User: The target is a bacterial CBS domain-containing protein: MNSIYEHMSSPVLFIGSELKAKDGIAKMIKNNISSLLVKKNGKYVGILTKTDWVDMVIKEVCDPNTVKVSETMVNPIIKIDMNETMAKASSLFEERYIRHLAVTRNDEIVGILSVKDLEKYYCQLHDKVGIAHY
The starting nanobody is: EVQLVESGGGLVQPGGSLRLSCAASDYGFIINAMGWYRQAPGKGREFVAAINNEGTPRYADSVKGRFTISRDNSKNTVYLQMNSLRAEDTAVYYCAAWMLSSTRTTYWGQGTQVTVSS

Modelled complex:
Amino acid sequence: MNSIYEHMSSPVLFIGSELKAKDGIAKMIKNNISSLLVKKNGKYVGILTKTDWVDMVIKEVCDPNTVKVSETMVNPIIKIDMNETMAKASSLFEERYIRHLAVTRNDEIVGILSVKDLEKYYCQLHDKVGIAHY
Amino acid sequence: EVQLVESGGGLVQPGGSLRLSCAASDYGFIINAMGWYRQAPGKGREFVAAINNEGTPRYADSVKGRFTISRDNSKNTVYLQMNSLRAEDTAVYYCAAWMLSSTRTTYWGQGTQVTVSS
């Protein structure tokens, strides 16, 4: 019932690793999404997120106009099967100190799940029960 | 957990040079960028320079052309070569390390004092 495939972002969008990170941010804005998979040589190698890019820019550790996707992506990709539960995803976010998971079907990436997707799921669950607890 | 140890601070005359170094102790995590911030008395902490794991440096405008950041990835060590030092460069210099896997994980050193006075 509360399987990851019901809450993941799909289909996946991507960007090439050698492009400018700001072009990835522009693609996210155009498509109303907050993360992209990163491709290099036909393979997915990382995840670019709006939050990580913003954090690097605010901390001034990169030039927002020139930094490449490869320089701002999270790598390697951490994967989870689409039929796993949201609770399993929650454990993995906490254990691995990550905010995004690549969701797989038969080892092929088909979606992205974020901590925000998890937060939305649990907020909806708490609202239905009417109790302020986790 | 990443621990950062700075060294190389001290007292120097205007126009002089210092070289700061910062070693990260944690081999088990990918440190995606390392850099330096500074804090003068009564002021906020400000960015000085950073270098990422691809070797791309970035500098604050106030230090461009005078400071050079470099990284020895084999030792998880960054260096800040500070030339043509000025009185306004006087500050505590803090090493920072940033891990892209978590936006909540900026590791800070304890700081090293740089004083530029005649």
How does it sit?

Reply: CDR2 meets the target's Glu60 to Glu71 stretch, CDR3 reaches its Met56, Lys59 and Thr72, and framework residues Tyr37 and Phe47 touch its Lys59 and Glu60. All structures and binding effects here are computed, not measured. Numbering is sequential along each chain, and residues are the nanobody's unless assigned to the target.

User: What does Asn32Ala/Arg58Tyr/Thr106Lys do?

Reply: It ranks worse than the start, which remains the parent. Arg58 hydrogen-bonds to the target's Glu60 backbone, and Thr106 to its Lys59, which a new lysine might repel. The candidate has no reliable pose to confirm this.

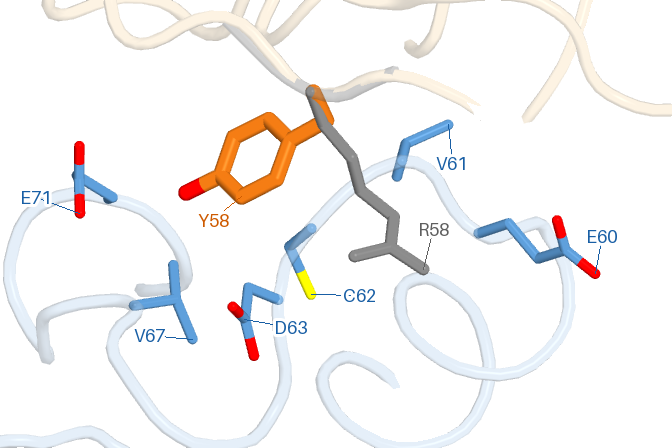
Arg58Tyr overlaid on the parent's pose near target Glu60 and Val61, with the old side chain gray, the new orange and the target blue. Here and below, any dashes link polar atoms that lie close in one sampled model; a bond that most other predictions lack is treated as absent in the text.

User: And Asn32Ile/Leu100Tyr/Ser101Tyr?

Reply: This is predicted to weaken binding greatly. CDR3's Leu100 rests against target Met56 and Thr72, where tyrosine may be too bulky, though the new contacts are uncertain.

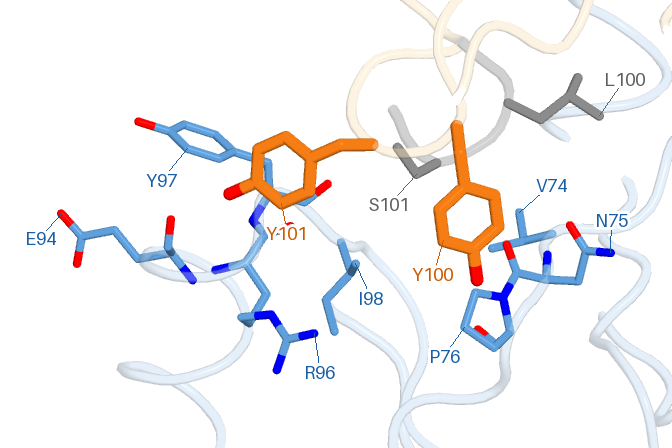
Leu100Tyr/Ser101Tyr overlaid on the parent's pose near target Val74 and Tyr97.

User: How about Asn52Arg/Thr56Asn/Arg58Gly?

Reply: It ranks far worse. Asn52 and Thr56 hydrogen-bond to target Glu71, and Arg58 covers target Glu60 to Cys62. No dependable pose emerges, perhaps because so much of CDR2's grip changes at once.

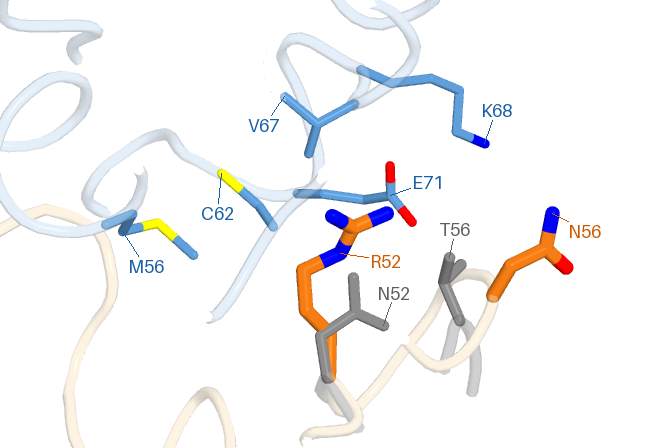
Asn52Arg/Thr56Asn overlaid on the parent's pose near target Glu71.

User: What about Glu54Lys/Ser101Leu/Thr106Tyr?

Reply: It underperforms badly in silico. Glu54 in CDR2 forms a salt bridge with target Lys68, so reversing its charge could bring repulsion. Thr106's hydrogen bond is also at risk, but the new geometry is unresolved.

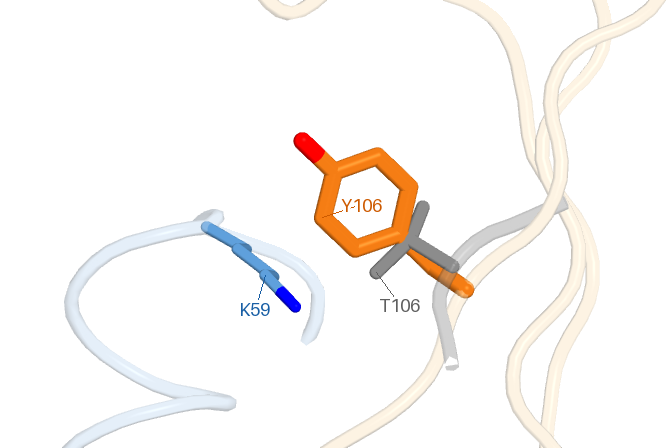
Thr106Tyr overlaid on the parent's pose beside target Lys59.

User: And Phe29Tyr/Arg58Asn/Thr103Ile?

Reply: This candidate ranks better and becomes the parent. The smaller Asn58 keeps the hydrogen bond to the target's Glu60 backbone and still touches its Cys62. Positions 29 and 103 make no lasting contact before or after, so the contacts leave the gain unexplained.

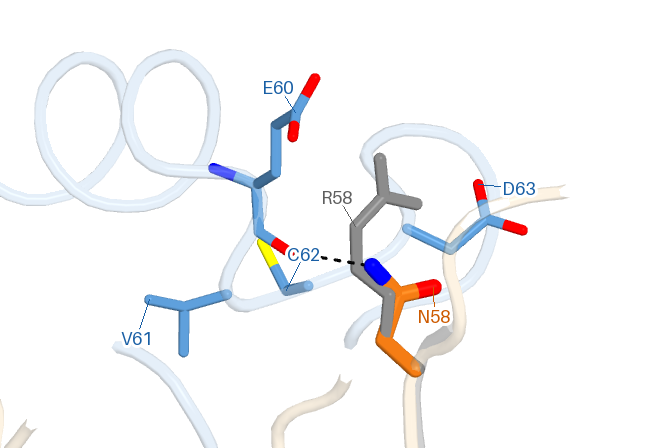
Arg58Asn beside target Glu60 and Cys62.

User: What does Glu54Arg/Thr106Trp do?

Reply: It is predicted to diminish binding sharply. The parent's links to target Lys68 and Lys59 are again at stake. Without a trustworthy pose, charge repulsion and crowding are only plausible causes.

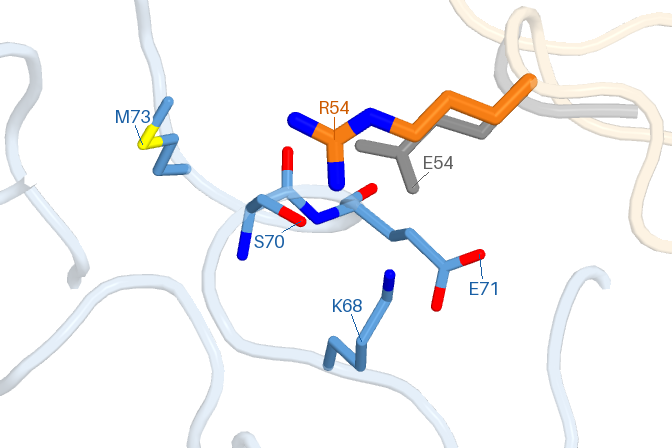
Glu54Arg overlaid on the parent's pose near target Lys68 and Glu71.

User: How does Ala50Gly/Ser102Met/Thr105Ala fare?

Reply: It ranks far worse. Ala50 touches target Val61, and Ser102 pairs backbones with target Tyr97. Glycine removes a methyl group that may matter, but the candidate cannot be placed reliably.

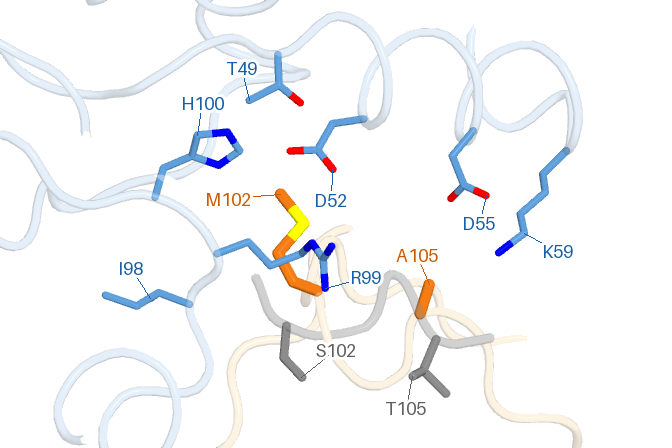
Ser102Met/Thr105Ala overlaid on the parent's pose near target Asp55 and Arg99.

User: And Ser102Leu/Ile103Arg?

Reply: The pair is predicted to strengthen binding and is carried forward. Where isoleucine had no stable contact, Arg103 forms a salt bridge with target Glu94 and takes over the backbone pairing with target Tyr97. Leu102 lies against that tyrosine, its backbone bonding to target Arg99, while Ser101 gains hydrogen bonds to target Asn75 and Arg99. Together, the mutations seem to seat CDR3 more fully.

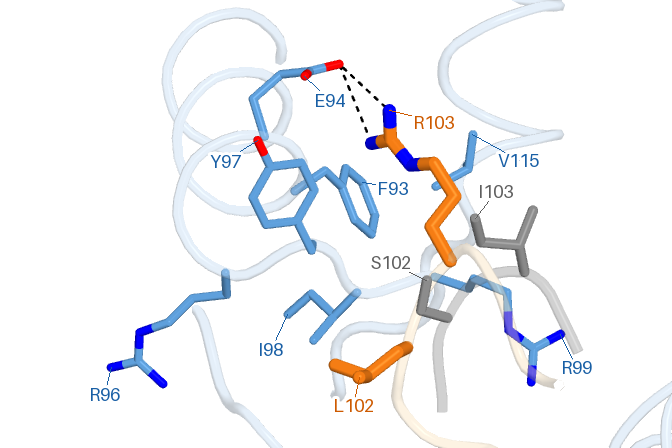
Ser102Leu/Ile103Arg among target Glu94, Tyr97 and Arg99.

User: What about Ala33Ile/Ser101Gly?

Reply: In silico, it underperforms by a wide margin. Ile33 presses on target Met56 and Val61, which alanine only grazes, and Gly101 trades a hydrogen bond to target Asn75 for one to target Asp52. Meanwhile, Ile30, Asn32 and Leu100 lose contacts along the target's Met73 to Asn75 loop, possibly displaced by the larger residue at 33.

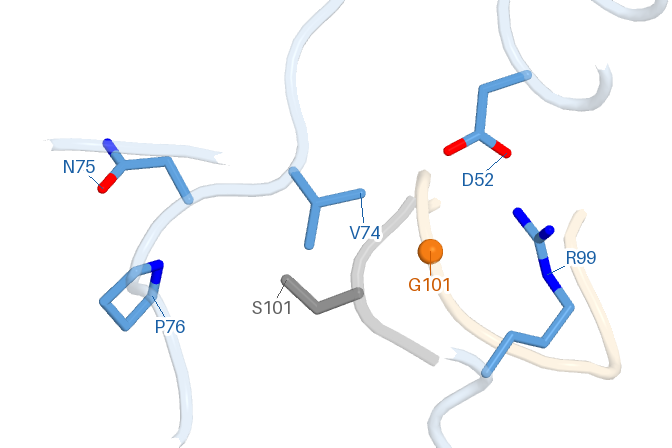
Ser101Gly near target Asp52, Asn75 and Arg99.

User: And Tyr27Ile/Tyr29Phe/Asn58Leu?

Reply: These mutations are predicted to weaken binding substantially. In this parent, CDR1's Tyr29 touches target Pro76, and Asn58 bonds to the target's Glu60 backbone. Leucine's side chain cannot donate a hydrogen bond, which may contribute, although the pose is uncertain.

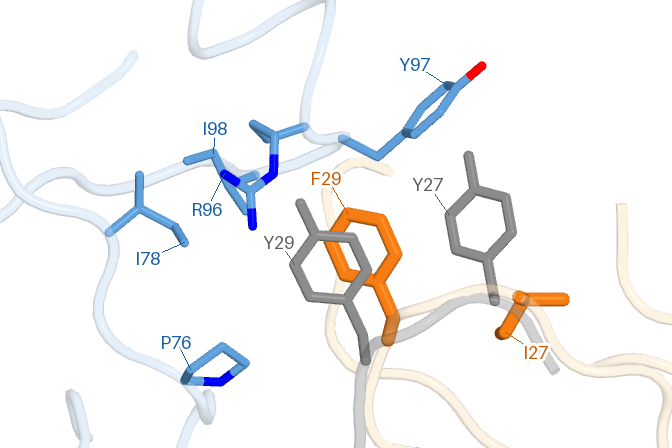
Tyr27Ile/Tyr29Phe near target Pro76 and Tyr97.

User: How about Ala33Val/Asn58Val/Ser101Trp?

Reply: It ranks far worse, with no convincing pose. Hydrophobic side chains replace Asn58 and Ser101, which bond to the target's backbone at Glu60 and Asn75. Tryptophan may also be too large for CDR3's close approach.

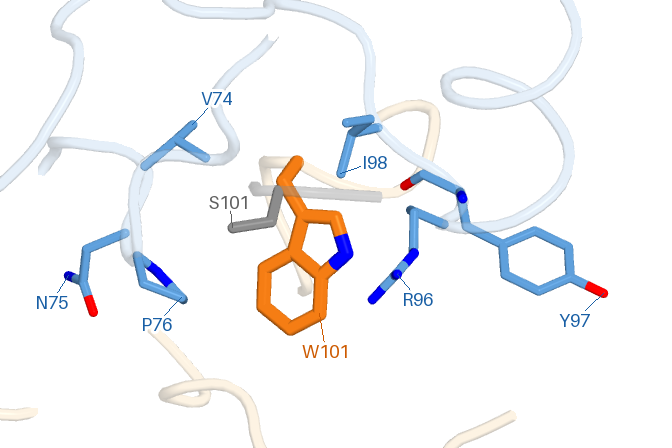
Ser101Trp near target Asn75 and Tyr97.

User: What does Thr56Tyr/Asn58Tyr/Trp98Met do?

Reply: It is predicted to diminish binding greatly. Thr56 bonds to target Glu71, while Asn58 and Trp98 lie against target Val61. Two new rings might crowd CDR2, but their placement is unclear.

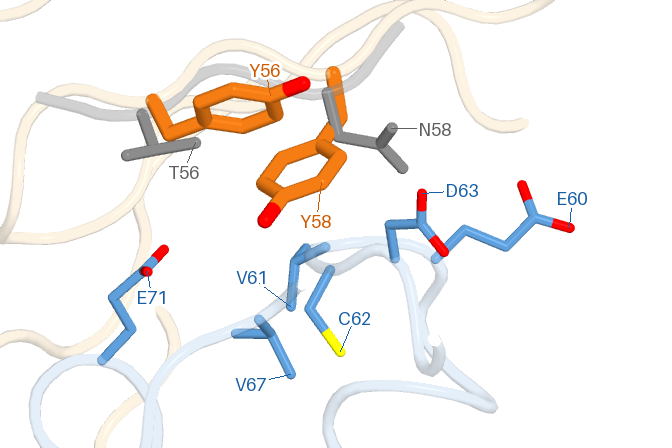
Thr56Tyr/Asn58Tyr near target Glu60, Val61 and Glu71.

User: And Ala50Ile/Asn52Ile/Arg103Leu?

Reply: This candidate underperforms heavily in silico. Hydrocarbon side chains cannot reproduce Asn52's hydrogen bond to target Glu71 or Arg103's salt bridge, and Ile50 could crowd target Val61. No firm pose distinguishes these possibilities.

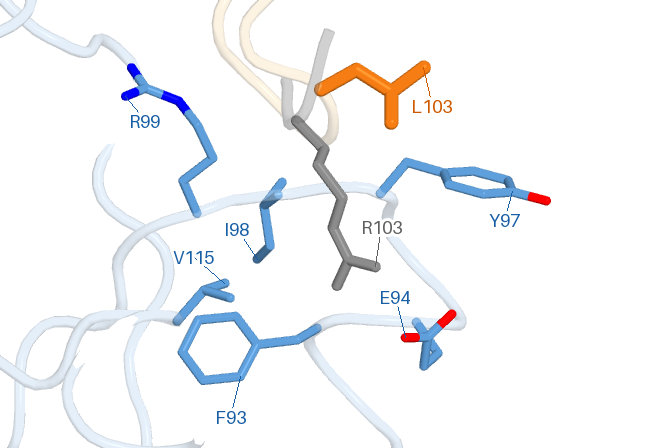
Arg103Leu overlaid on the parent's pose near target Glu94 and Tyr97.

User: How does Ile30Pro/Ser101Gly fare?

Reply: It is predicted to boost binding and becomes the parent. Position 30 shifts from target Asn75 to target Pro76. Gly101 again swaps target Asn75 for target Asp52 while keeping its backbone pairing with target Arg99. Thr105 gains a hydrogen bond to target Asp55, though Leu100 loses some contacts. Since the same glycine fares poorly alongside Ala33Ile, its partner mutation appears decisive.

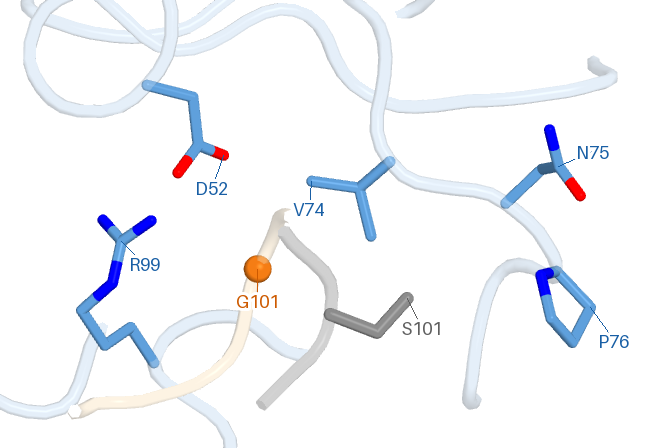
Ser101Gly beside target Asp52, Pro76 and Arg99.

User: What about Arg104Asp/Thr105Ser?

Reply: It ranks worse. Ser105 preserves the bond to target Asp55, and Asp104 loses only a faint contact with target Tyr97. The contacts explain little, though added negative charge may be unwelcome near the target's aspartates.

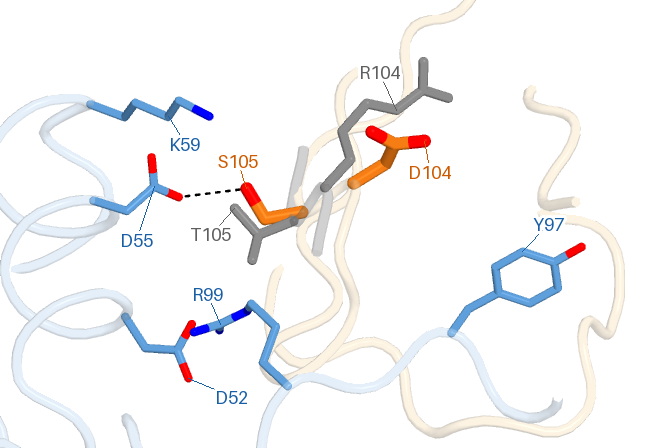
Arg104Asp/Thr105Ser near target Asp52, Asp55 and Tyr97.

User: And Asn52Thr/Arg103Pro/Thr105Ser?

Reply: It ranks about the same, so the parent stays. Thr52 and Ser105 retain the hydrogen bonds to target Glu71 and Asp55. Pro103 loses the backbone bond to target Tyr97 but nestles against target Tyr97, Ile98 and Arg99, which may compensate.

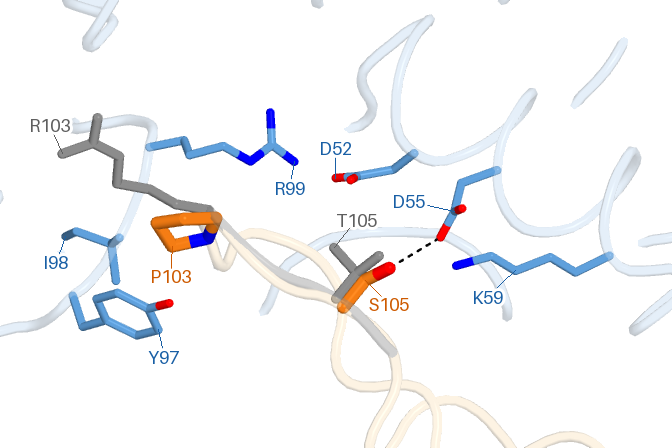
Arg103Pro/Thr105Ser near target Asp55, Tyr97 and Arg99.

User: Which design is best overall?

Reply: The one carrying Phe29Tyr/Ile30Pro/Arg58Asn/Ser101Gly/Ser102Leu/Thr103Arg, which ranks far better than the start and has a confidently predicted interface: EVQLVESGGGLVQPGGSLRLSCAASDYGYPINAMGWYRQAPGKGREFVAAINNEGTPNYADSVKGRFTISRDNSKNTVYLQMNSLRAEDTAVYYCAAWMLGLRRTTYWGQGTQVTVSS

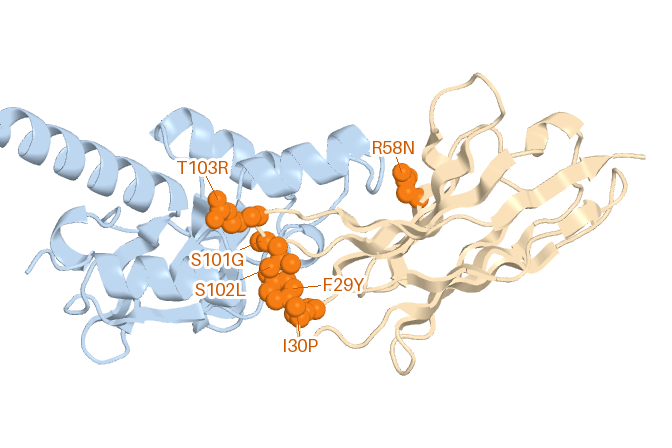
The final complex, with the target pale blue, the nanobody pale orange and the changed side chains as orange spheres.

User: What does this target want from a binder?

Reply: The predictions favor a compact, largely polar CDR2: asparagine or threonine at 52 and threonine at 56 for target Glu71, glutamate at 54 for target Lys68, and asparagine at 58 for the target's Glu60 backbone. Ala50 and Trp98 cover target Val61, Leu100 meets target Met56, and Pro30 meets target Pro76.

In CDR3, they favor Gly101, Leu102 and Arg103 offering backbone hydrogen bonds to target Asp52, Arg99 and Tyr97, with small hydroxyl side chains at 105 and 106 for target Asp55 and Lys59. Arg103's salt bridge is absent from the final model, so its charge may be optional.

They disfavor candidates with positive charge at 54, extra bulk at 33, 101 or 106, or hydrophobic replacements for CDR2's hydrogen-bonding residues. Because the mutations come in groups, each preference remains an inference.